Client: My target is dynein regulation protein LC7 from a Syntrophobacteraceae bacterium: MDITLSKQQVDGITGILTSYLINPGVDCCLLIDRSGNLLISKGDPLSMDTSALAALTAANFGATEEIARLIGERNFTLLFHKGERENIHFSKVGEHLILITIFGHNVSLGLVRLKVEEAARGIVRLFETSG

The starting design is a 79-residue minibinder: QSLLSQLSPEELAALEKIIKDYPEEFEEFKEAMGPRADGKPATEDYYMYNFFRYLMYELEDYGENIEDAPEYIRDFYAQ

A model of the two together, with the target as the first chain:
């Protein structure tokens, strides 16, 4: 089932992603659903097709959830790919969404992990108050 | 304090020592962390608790490469 956002939800989520992730120095973030539909994108997409990136990252996240299940984990506590120039971090947002964060050396993973948690909490709250 | 009460006495003592020894790094963290996403006021306890969580994430993320970490991270590791 595809997720549809109201204008108020889009505005609220955009504000959260901008203030919590983009302004502190994250290069790009994507809020996507489990099917790979791109809901919101903020920041510099690094010359990539964001629709393709949304599909691939959703598939990656789903595959890692299945791997965790097969080895008896409820979930992995950190899902992260380290690149030479860019890193990518994956986080659940509620039950239905995934927040993808792409960042370079100017922001530490530890800070990204905290900021993503705060952002995710704010986004979930928007769904609860809007629903 | 409900947030800081989640830390053991040993964890709180280690956190307080790092903040005392590295006050500029704590101030930089507070600036980077910014306001709360839920709109509630960000108290000193909120920043202290999240600084502890930040330090724990940094320790986890550096792992065997802890010698590459900034001094305040290495000192926290030694606690």
């Amino acid at each position: 089932m595809d997720i549809t956002l109201s204008k108020q939800q889009v505005d609220g989520i955009t504000g959260i992603l901008t203030s919590y992730l983009i302004n502190p120095g994250v290069d790009c973030c994507l809020l996507i659903d489990r099917s790979g539909n791109l809901l919101i994108s903020k920041g510099d997409p690094l010359s990539m097709d964001t629709s393709a990136l949304a599909a691939l990252t959703a598939a990656n996240f789903g595959a890692t959830e299945e791997i965790a299940r097969l080895i008896g984990e409820r979930n992995f506590t950190l899902l992260f790919h380290k690149g030479e120039r860019e890193n990518i971090h994956f986080s659940k947002v509620g039950e239905h969404l995934i927040l993808i964060t792409i960042f370079g050396h100017n922001v530490s993973l530890g800070l990204v992990r905290l900021k993503v948690e705060e952002a995710a909490r704010g986004i979930v709250r928007l769904f609860e108050t809007s629903g | 304090q409900s947030l800081l009460s989640q830390l053991s006495p040993e964890e709180l003592a280690a956190l307080e020592k790092i903040i005392k020894d590295y006050p500029e790094e704590f101030e930089e963290f507070k600036e980077a962390m910014g306001p709360r996403a839920d709109g509630k006021p960000a108290t000193e306890d909120y920043y202290m608790y999240n600084f502890f969580r930040y330090l724990m994430y940094e320790l986890e993320d550096y792992g065997e490469n802890i010698e590459d970490a900034p001094e305040y991270i290495r000192d926290f590791y030694a606690q």

How does it sit?

Consultant: Every structure and outcome here is computed, not measured. The binder's helix 2 rests F29 and M33 on target L114, and the following loop hydrogen-bonds through its backbone to target Y20 and E118. Helix 3 lays Y54 and Y57 along the target helix around G110 and L114, flanked by salt bridges to target R113 and E117. This design is our first reference, and any mutant that scores above the reference replaces it.

Client: What do R36L, Y46A and E60R do?

Consultant: Predicted affinity decreases sharply. L36 keeps the backbone bond to target Y20, but A46 cannot hydrogen-bond to target E118. Reversing the charge at 60 removes a salt bridge to target R113. Either loss could matter.

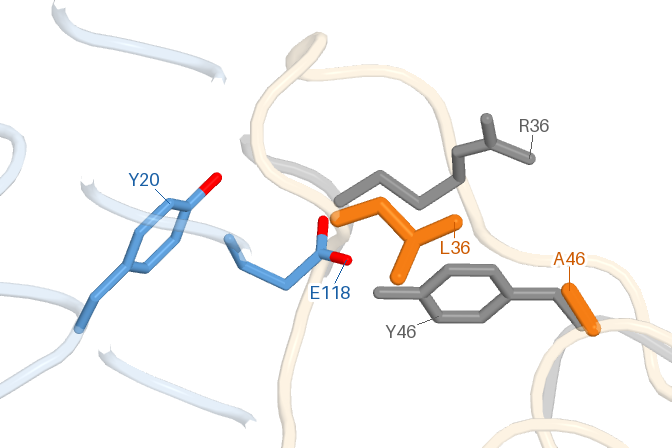
R36L and Y46A near target Y20 and E118, with old side chains gray, new ones orange and target residues blue. Dashes in these pictures mark polar contacts in a single prediction; only those that persist from model to model count as bonds in the text.

Client: How about A32V, P35K and D61E?

Consultant: Predicted affinity is about unchanged, so the reference stays. V32 adds packing against target L111, and K35 retains the backbone bond to target Y20. The longer E61 leaves target L109, G110 and R113 for a salt bridge with K82. Gains and losses may cancel.

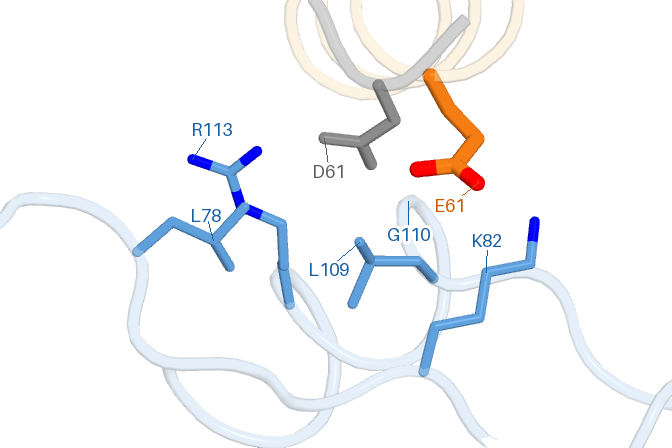
D61E with target L78, K82, L109, G110 and R113.

Client: And E58D with E60I?

Consultant: That mutant scores far below the reference. D58 still hydrogen-bonds to target S108 and G110, but isoleucine cannot form the salt bridge to target R113. Binder D61 also loses its bond to target G110, suggesting a disturbed polar network.

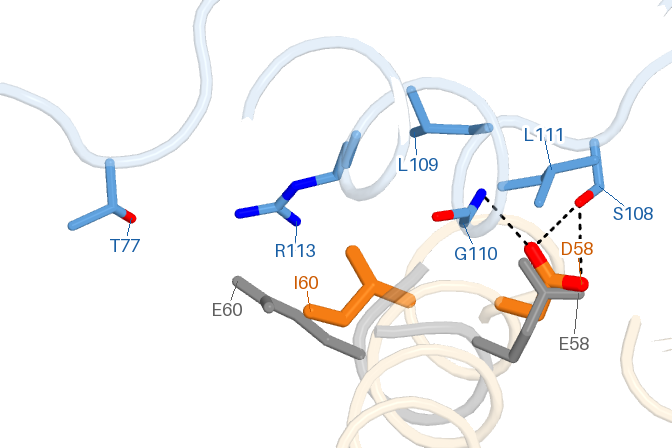
E58D and E60I beside target S108, G110 and R113.

Client: What about F29P and Y57R?

Consultant: The calculation strongly disfavors them and finds no reliable placement for the binder. Both original rings lie against target L114. Proline may distort helix 2, while arginine would bring positive charge near target R113.

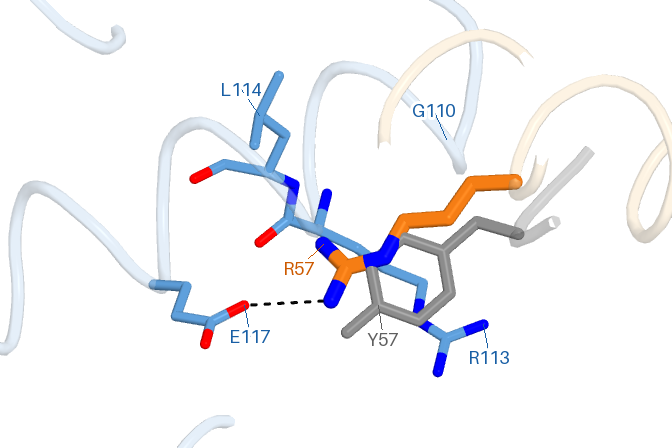
Y57R with target G110, R113, L114 and E117.

Client: How do A37E, R53M and D61E fare?

Consultant: Predicted affinity is lower. E37 keeps target Y20 but loses E118, plausibly through repulsion between acids. M53 gives up the salt bridge to target E117 and only grazes L114. E61 again switches to target K82.

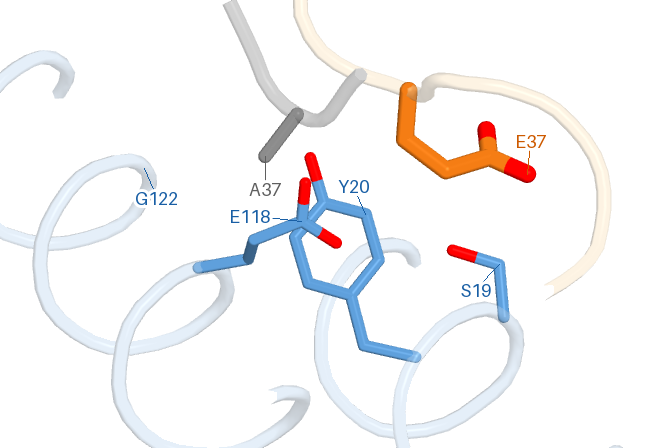
A37E near target S19, Y20, E118 and G122.

Client: What happens with M33L and D61E?

Consultant: Predicted affinity increases, and this mutant becomes the reference. L33 keeps the backbone bond to target K115, though it loses packing on L114 here. E61 trades aspartate's contacts for target K82, while binder Y57 gains packing on target G110 and loses its bond to E117. Since D61E also appears in mutants that bring no improvement, leucine may be helping, but neither substitution is isolated.

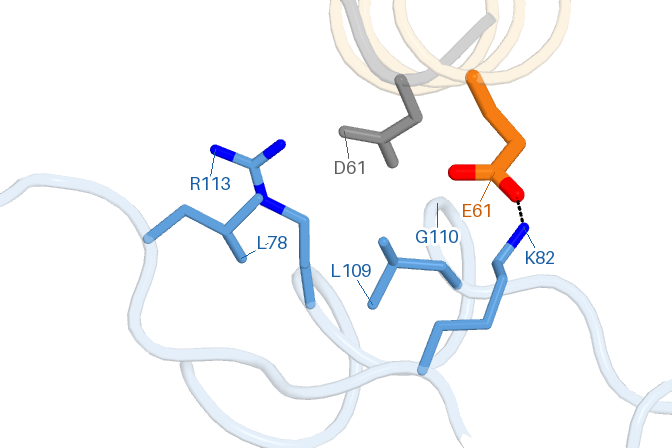
D61E among target L78, K82, L109, G110 and R113.

Client: What of A37T, Y46H and E58A?

Consultant: This mutant is less likely to bind, by the model. T37 adds hydrogen bonds to target E118 and G122, but H46 loses target E118, and A58 cannot bond to target S108 or G110. The bridge from E61 to target K82 also goes. Those losses apparently outweigh threonine's gains.

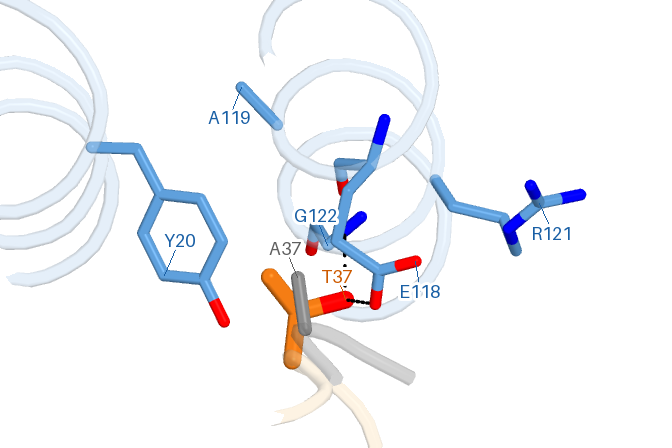
A37T beside target Y20, E118 and G122.

Client: And R53D with E60Y?

Consultant: Predicted affinity is much lower. D53 abandons target L114 and E117 to pair with R113, while Y60 exchanges its bridge to that arginine for packing on target L109. Binder Y57 slips off target L114, so the new contacts seem to come at the expense of central packing.

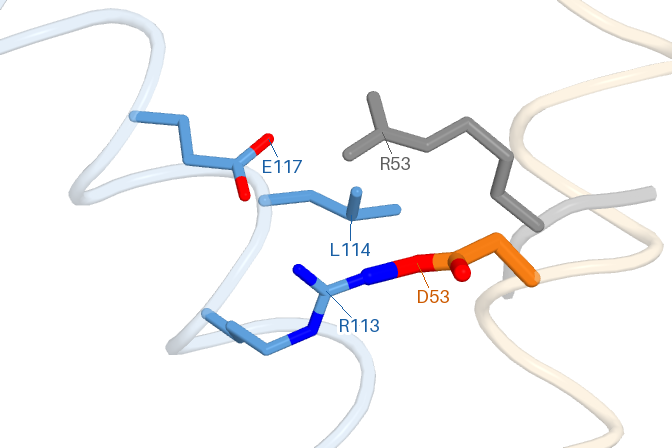
R53D with target R113, L114 and E117.

Client: How about G39W and Y57N?

Consultant: They score far below the reference. W39 rests on target R125, which glycine only brushes. N57 hydrogen-bonds to target G110 and R113 but no longer covers L114. A small amide is probably a poor replacement for a ring over that hydrophobic surface.

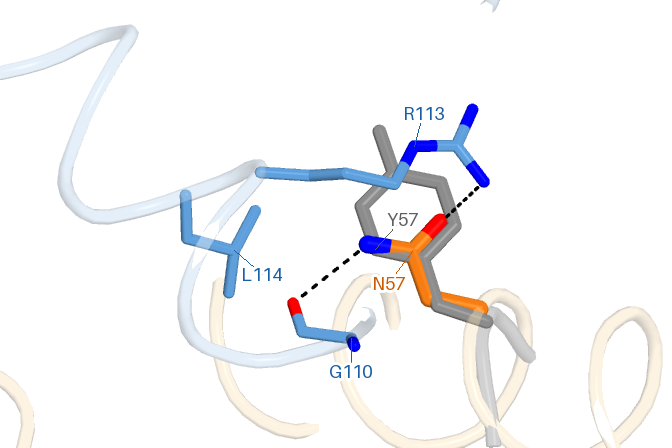
Y57N near target G110, R113 and L114.

Client: What do A32N, R36Q and Y46D give?

Consultant: A large decrease in predicted affinity. The backbone bonds at 32 and 36 survive, but polar N32 loses alanine's packing on target L111. D46 loses both the packing and the hydrogen bond to target E118, which may repel it.

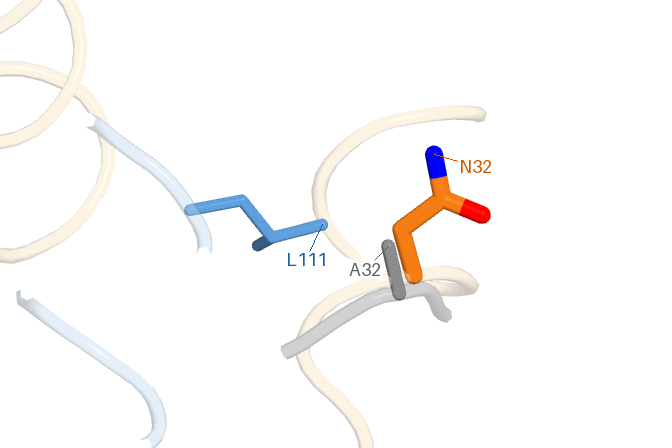
A32N beside target L111.

Client: What about Y54M and E58S?

Consultant: The calculation disfavors the pair. M54 contacts target L114 instead of G110 and L111, where the ring lies. Serine seems too short to reach target S108 and G110, and E61 loses its bridge to target K82.

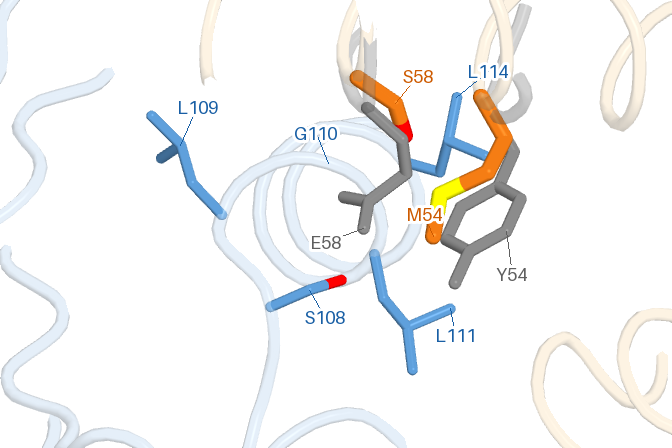
Y54M and E58S with target S108, G110, L111 and L114.

Client: And L33F with G39A?

Consultant: Predicted affinity decreases greatly. F33 adds packing on target L114, K115 and E118, and A39 loses a glancing contact with target R125. Elsewhere, binder A32, D38 and E61 lose contacts with target L111, R125 and K82, respectively. The bulkier ring may shift the binder, or the loop may need glycine's flexibility.

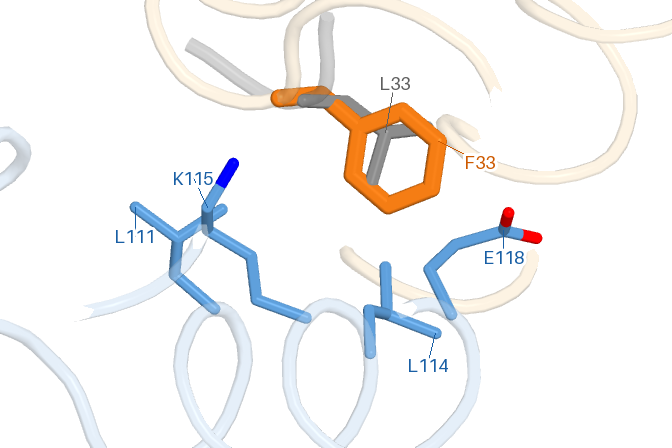
L33F among target L111, L114, K115 and E118.

Client: How do Y46F and Y57W fare?

Consultant: This mutant scores above the reference and replaces it. F46 lies against target E118 without tyrosine's hydrogen bond, suggesting that the ring matters more than the hydroxyl. W57 covers target G110, R113 and L114 as tyrosine does, perhaps more fully. Binder N50 takes over from R53 on target L114, and E60 loses its bridge to target R113. Either substitution could supply the gain.

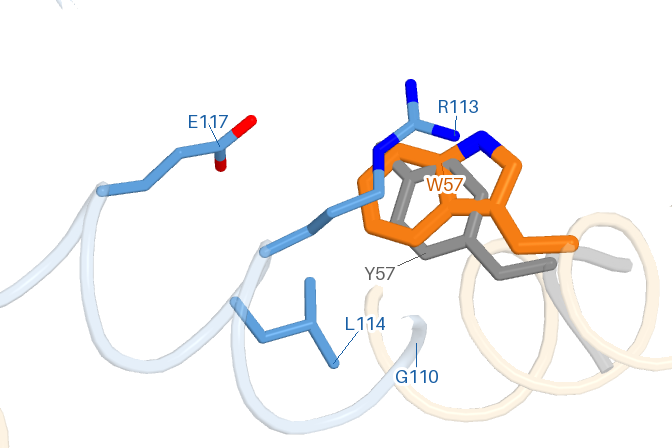
Y57W with target G110, R113, L114 and E117.

Client: What happens with R36H, F46E and E60R?

Consultant: Predicted affinity is lower. H36 gains packing and a hydrogen bond with target E118, but E46 loses the ring's contact there, again hinting that an acid suits this position poorly. R60 drops a marginal contact with target R113, and binder D38 loses target R121 and R125.

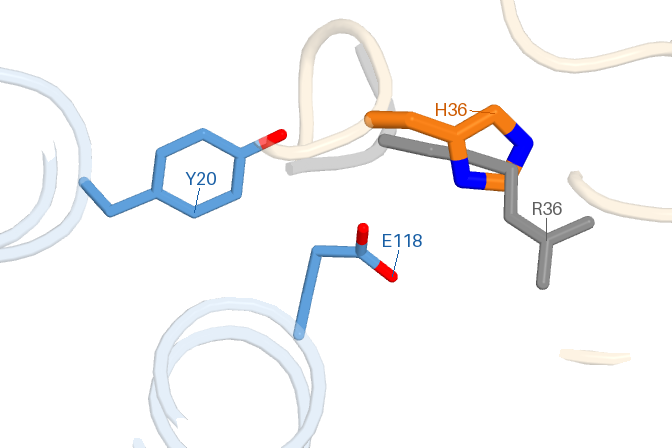
R36H near target Y20 and E118.

Client: What of L33F and E60Q?

Consultant: By the model, this mutant is far less likely to bind. In the current reference, L33 touches target L114 and bonds to K115, and F33 does likewise. Q60, like glutamate, only skims target R113. Binder F46 loses its packing on target E118, possibly through crowding, but the contacts hardly explain so large a drop.

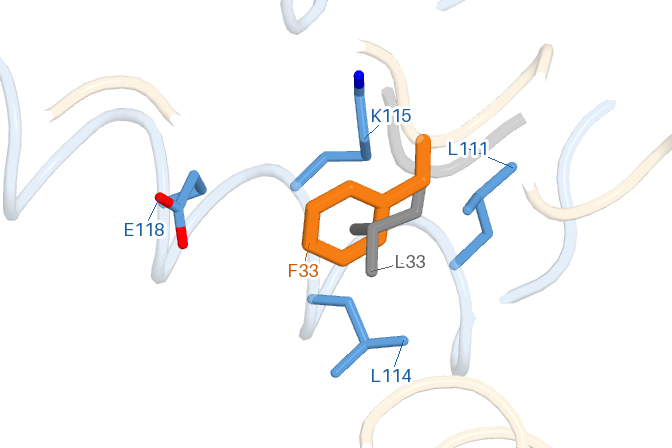
L33F beside target L111, L114, K115 and E118.

Client: And L33F with R53Q?

Consultant: That pair is heavily disfavored by the calculation, with no dependable bound arrangement to inspect. Glutamine lacks the charge that pairs with target E117. Every mutant containing F33 fares badly, which casts suspicion on its bulk, although it never appears alone.

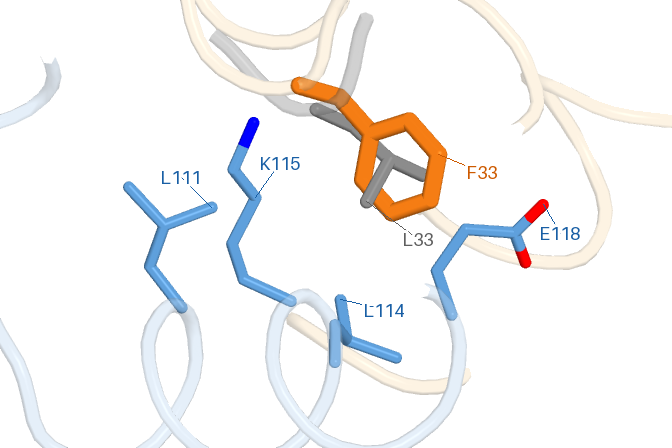
L33F with target L111, L114, K115 and E118.

Client: How about R53L and E58Y?

Consultant: Predicted affinity is far lower. L53 touches target L114 but sacrifices the bridge to E117, and Y58 loses the hydrogen bond to the backbone of target G110. Binder W57 also leaves that glycine and E61 leaves target K82, though E60 regains target R113. These flanking sites appear to prefer charge to hydrophobic bulk.

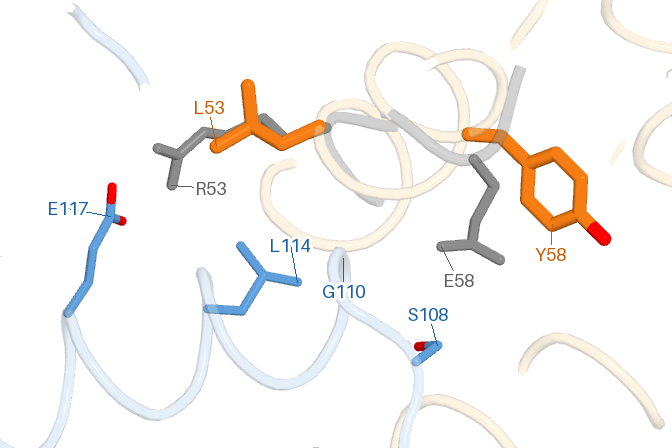
R53L and E58Y near target S108, G110, L114 and E117.

Client: What do Y54F, M56E and L59V do?

Consultant: The calculation favors them, and all three carry into the new reference. F54 preserves the packing on target G110 and L111, so the hydroxyl looks dispensable. Positions 56 and 59 have no lasting target contact before or after. The contacts leave the gain unexplained.

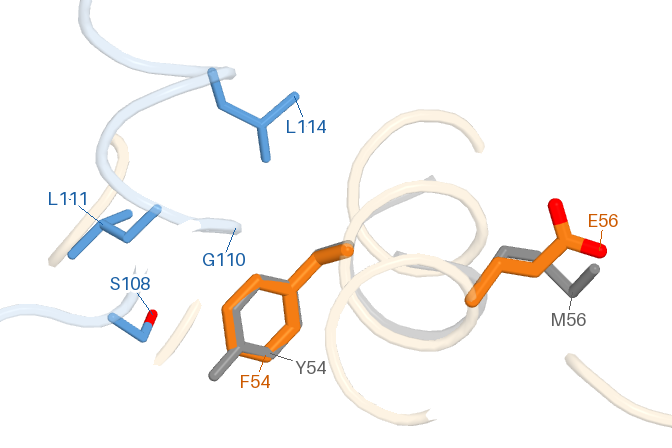
Y54F and M56E with target S108, G110, L111 and L114.

Client: And L33A, P35K and F54Y?

Consultant: This mutant scores far below the reference. A33 keeps the backbone bond to target K115 but no longer reaches L114. K35 and Y54 preserve their positions' contacts, and E60 regains its bridge to target R113. Alanine may leave a gap, and restoring the hydroxyl at 54 may also cost something.

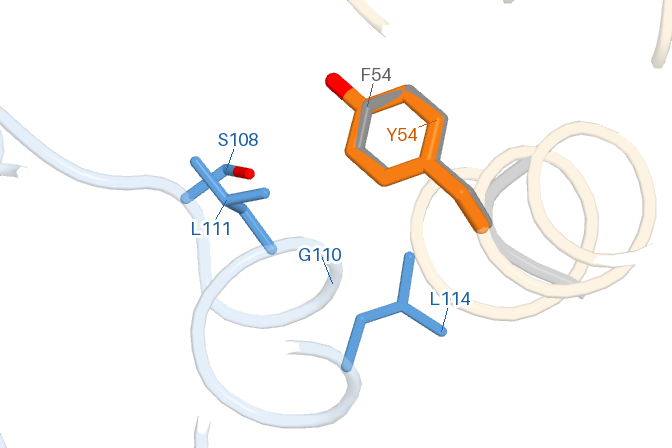
F54Y beside target S108, G110, L111 and L114.

Client: Which design is best overall?

Consultant: The one carrying M33L, Y46F, Y54F, M56E, Y57W, L59V and D61E, whose predicted affinity is far higher than the starting design's and whose interface is confidently modelled. Its sequence is: QSLLSQLSPEELAALEKIIKDYPEEFEEFKEALGPRADGKPATEDFYMYNFFRFLEWEVEEYGENIEDAPEYIRDFYAQ

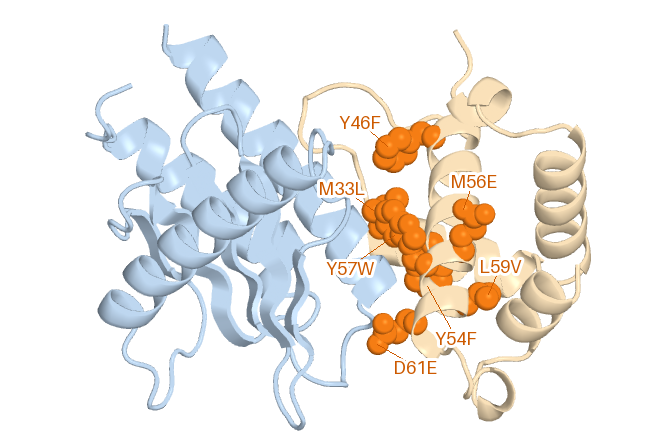
The final complex, with the target pale blue, the binder pale orange and side chains that differ from the start as orange spheres.

Client: So what does this target want from a binder?

Consultant: The predictions favor aromatic cover along the target helix: binder F54 over target G110 and L111, W57 over target G110, R113 and L114, and F46 against target E118. Binder F29 and a medium-sized leucine at 33 complete the packing around target L114. The loop holds target Y20 largely through its backbone, with small A37 tucked alongside.

Around that core, they favor binder R53 for target E117, E58 for target S108 and G110, and E61 for target K82. The bridge from E60 to target R113 appears dispensable, although every mutant replacing E60 scores lower.

They argue against phenylalanine or alanine at 33, small or acidic residues at 46, losing the rings at 29, 54 or 57, and removing the native charges at 53 or 58. Because the substitutions come in groups, each of these preferences remains an inference.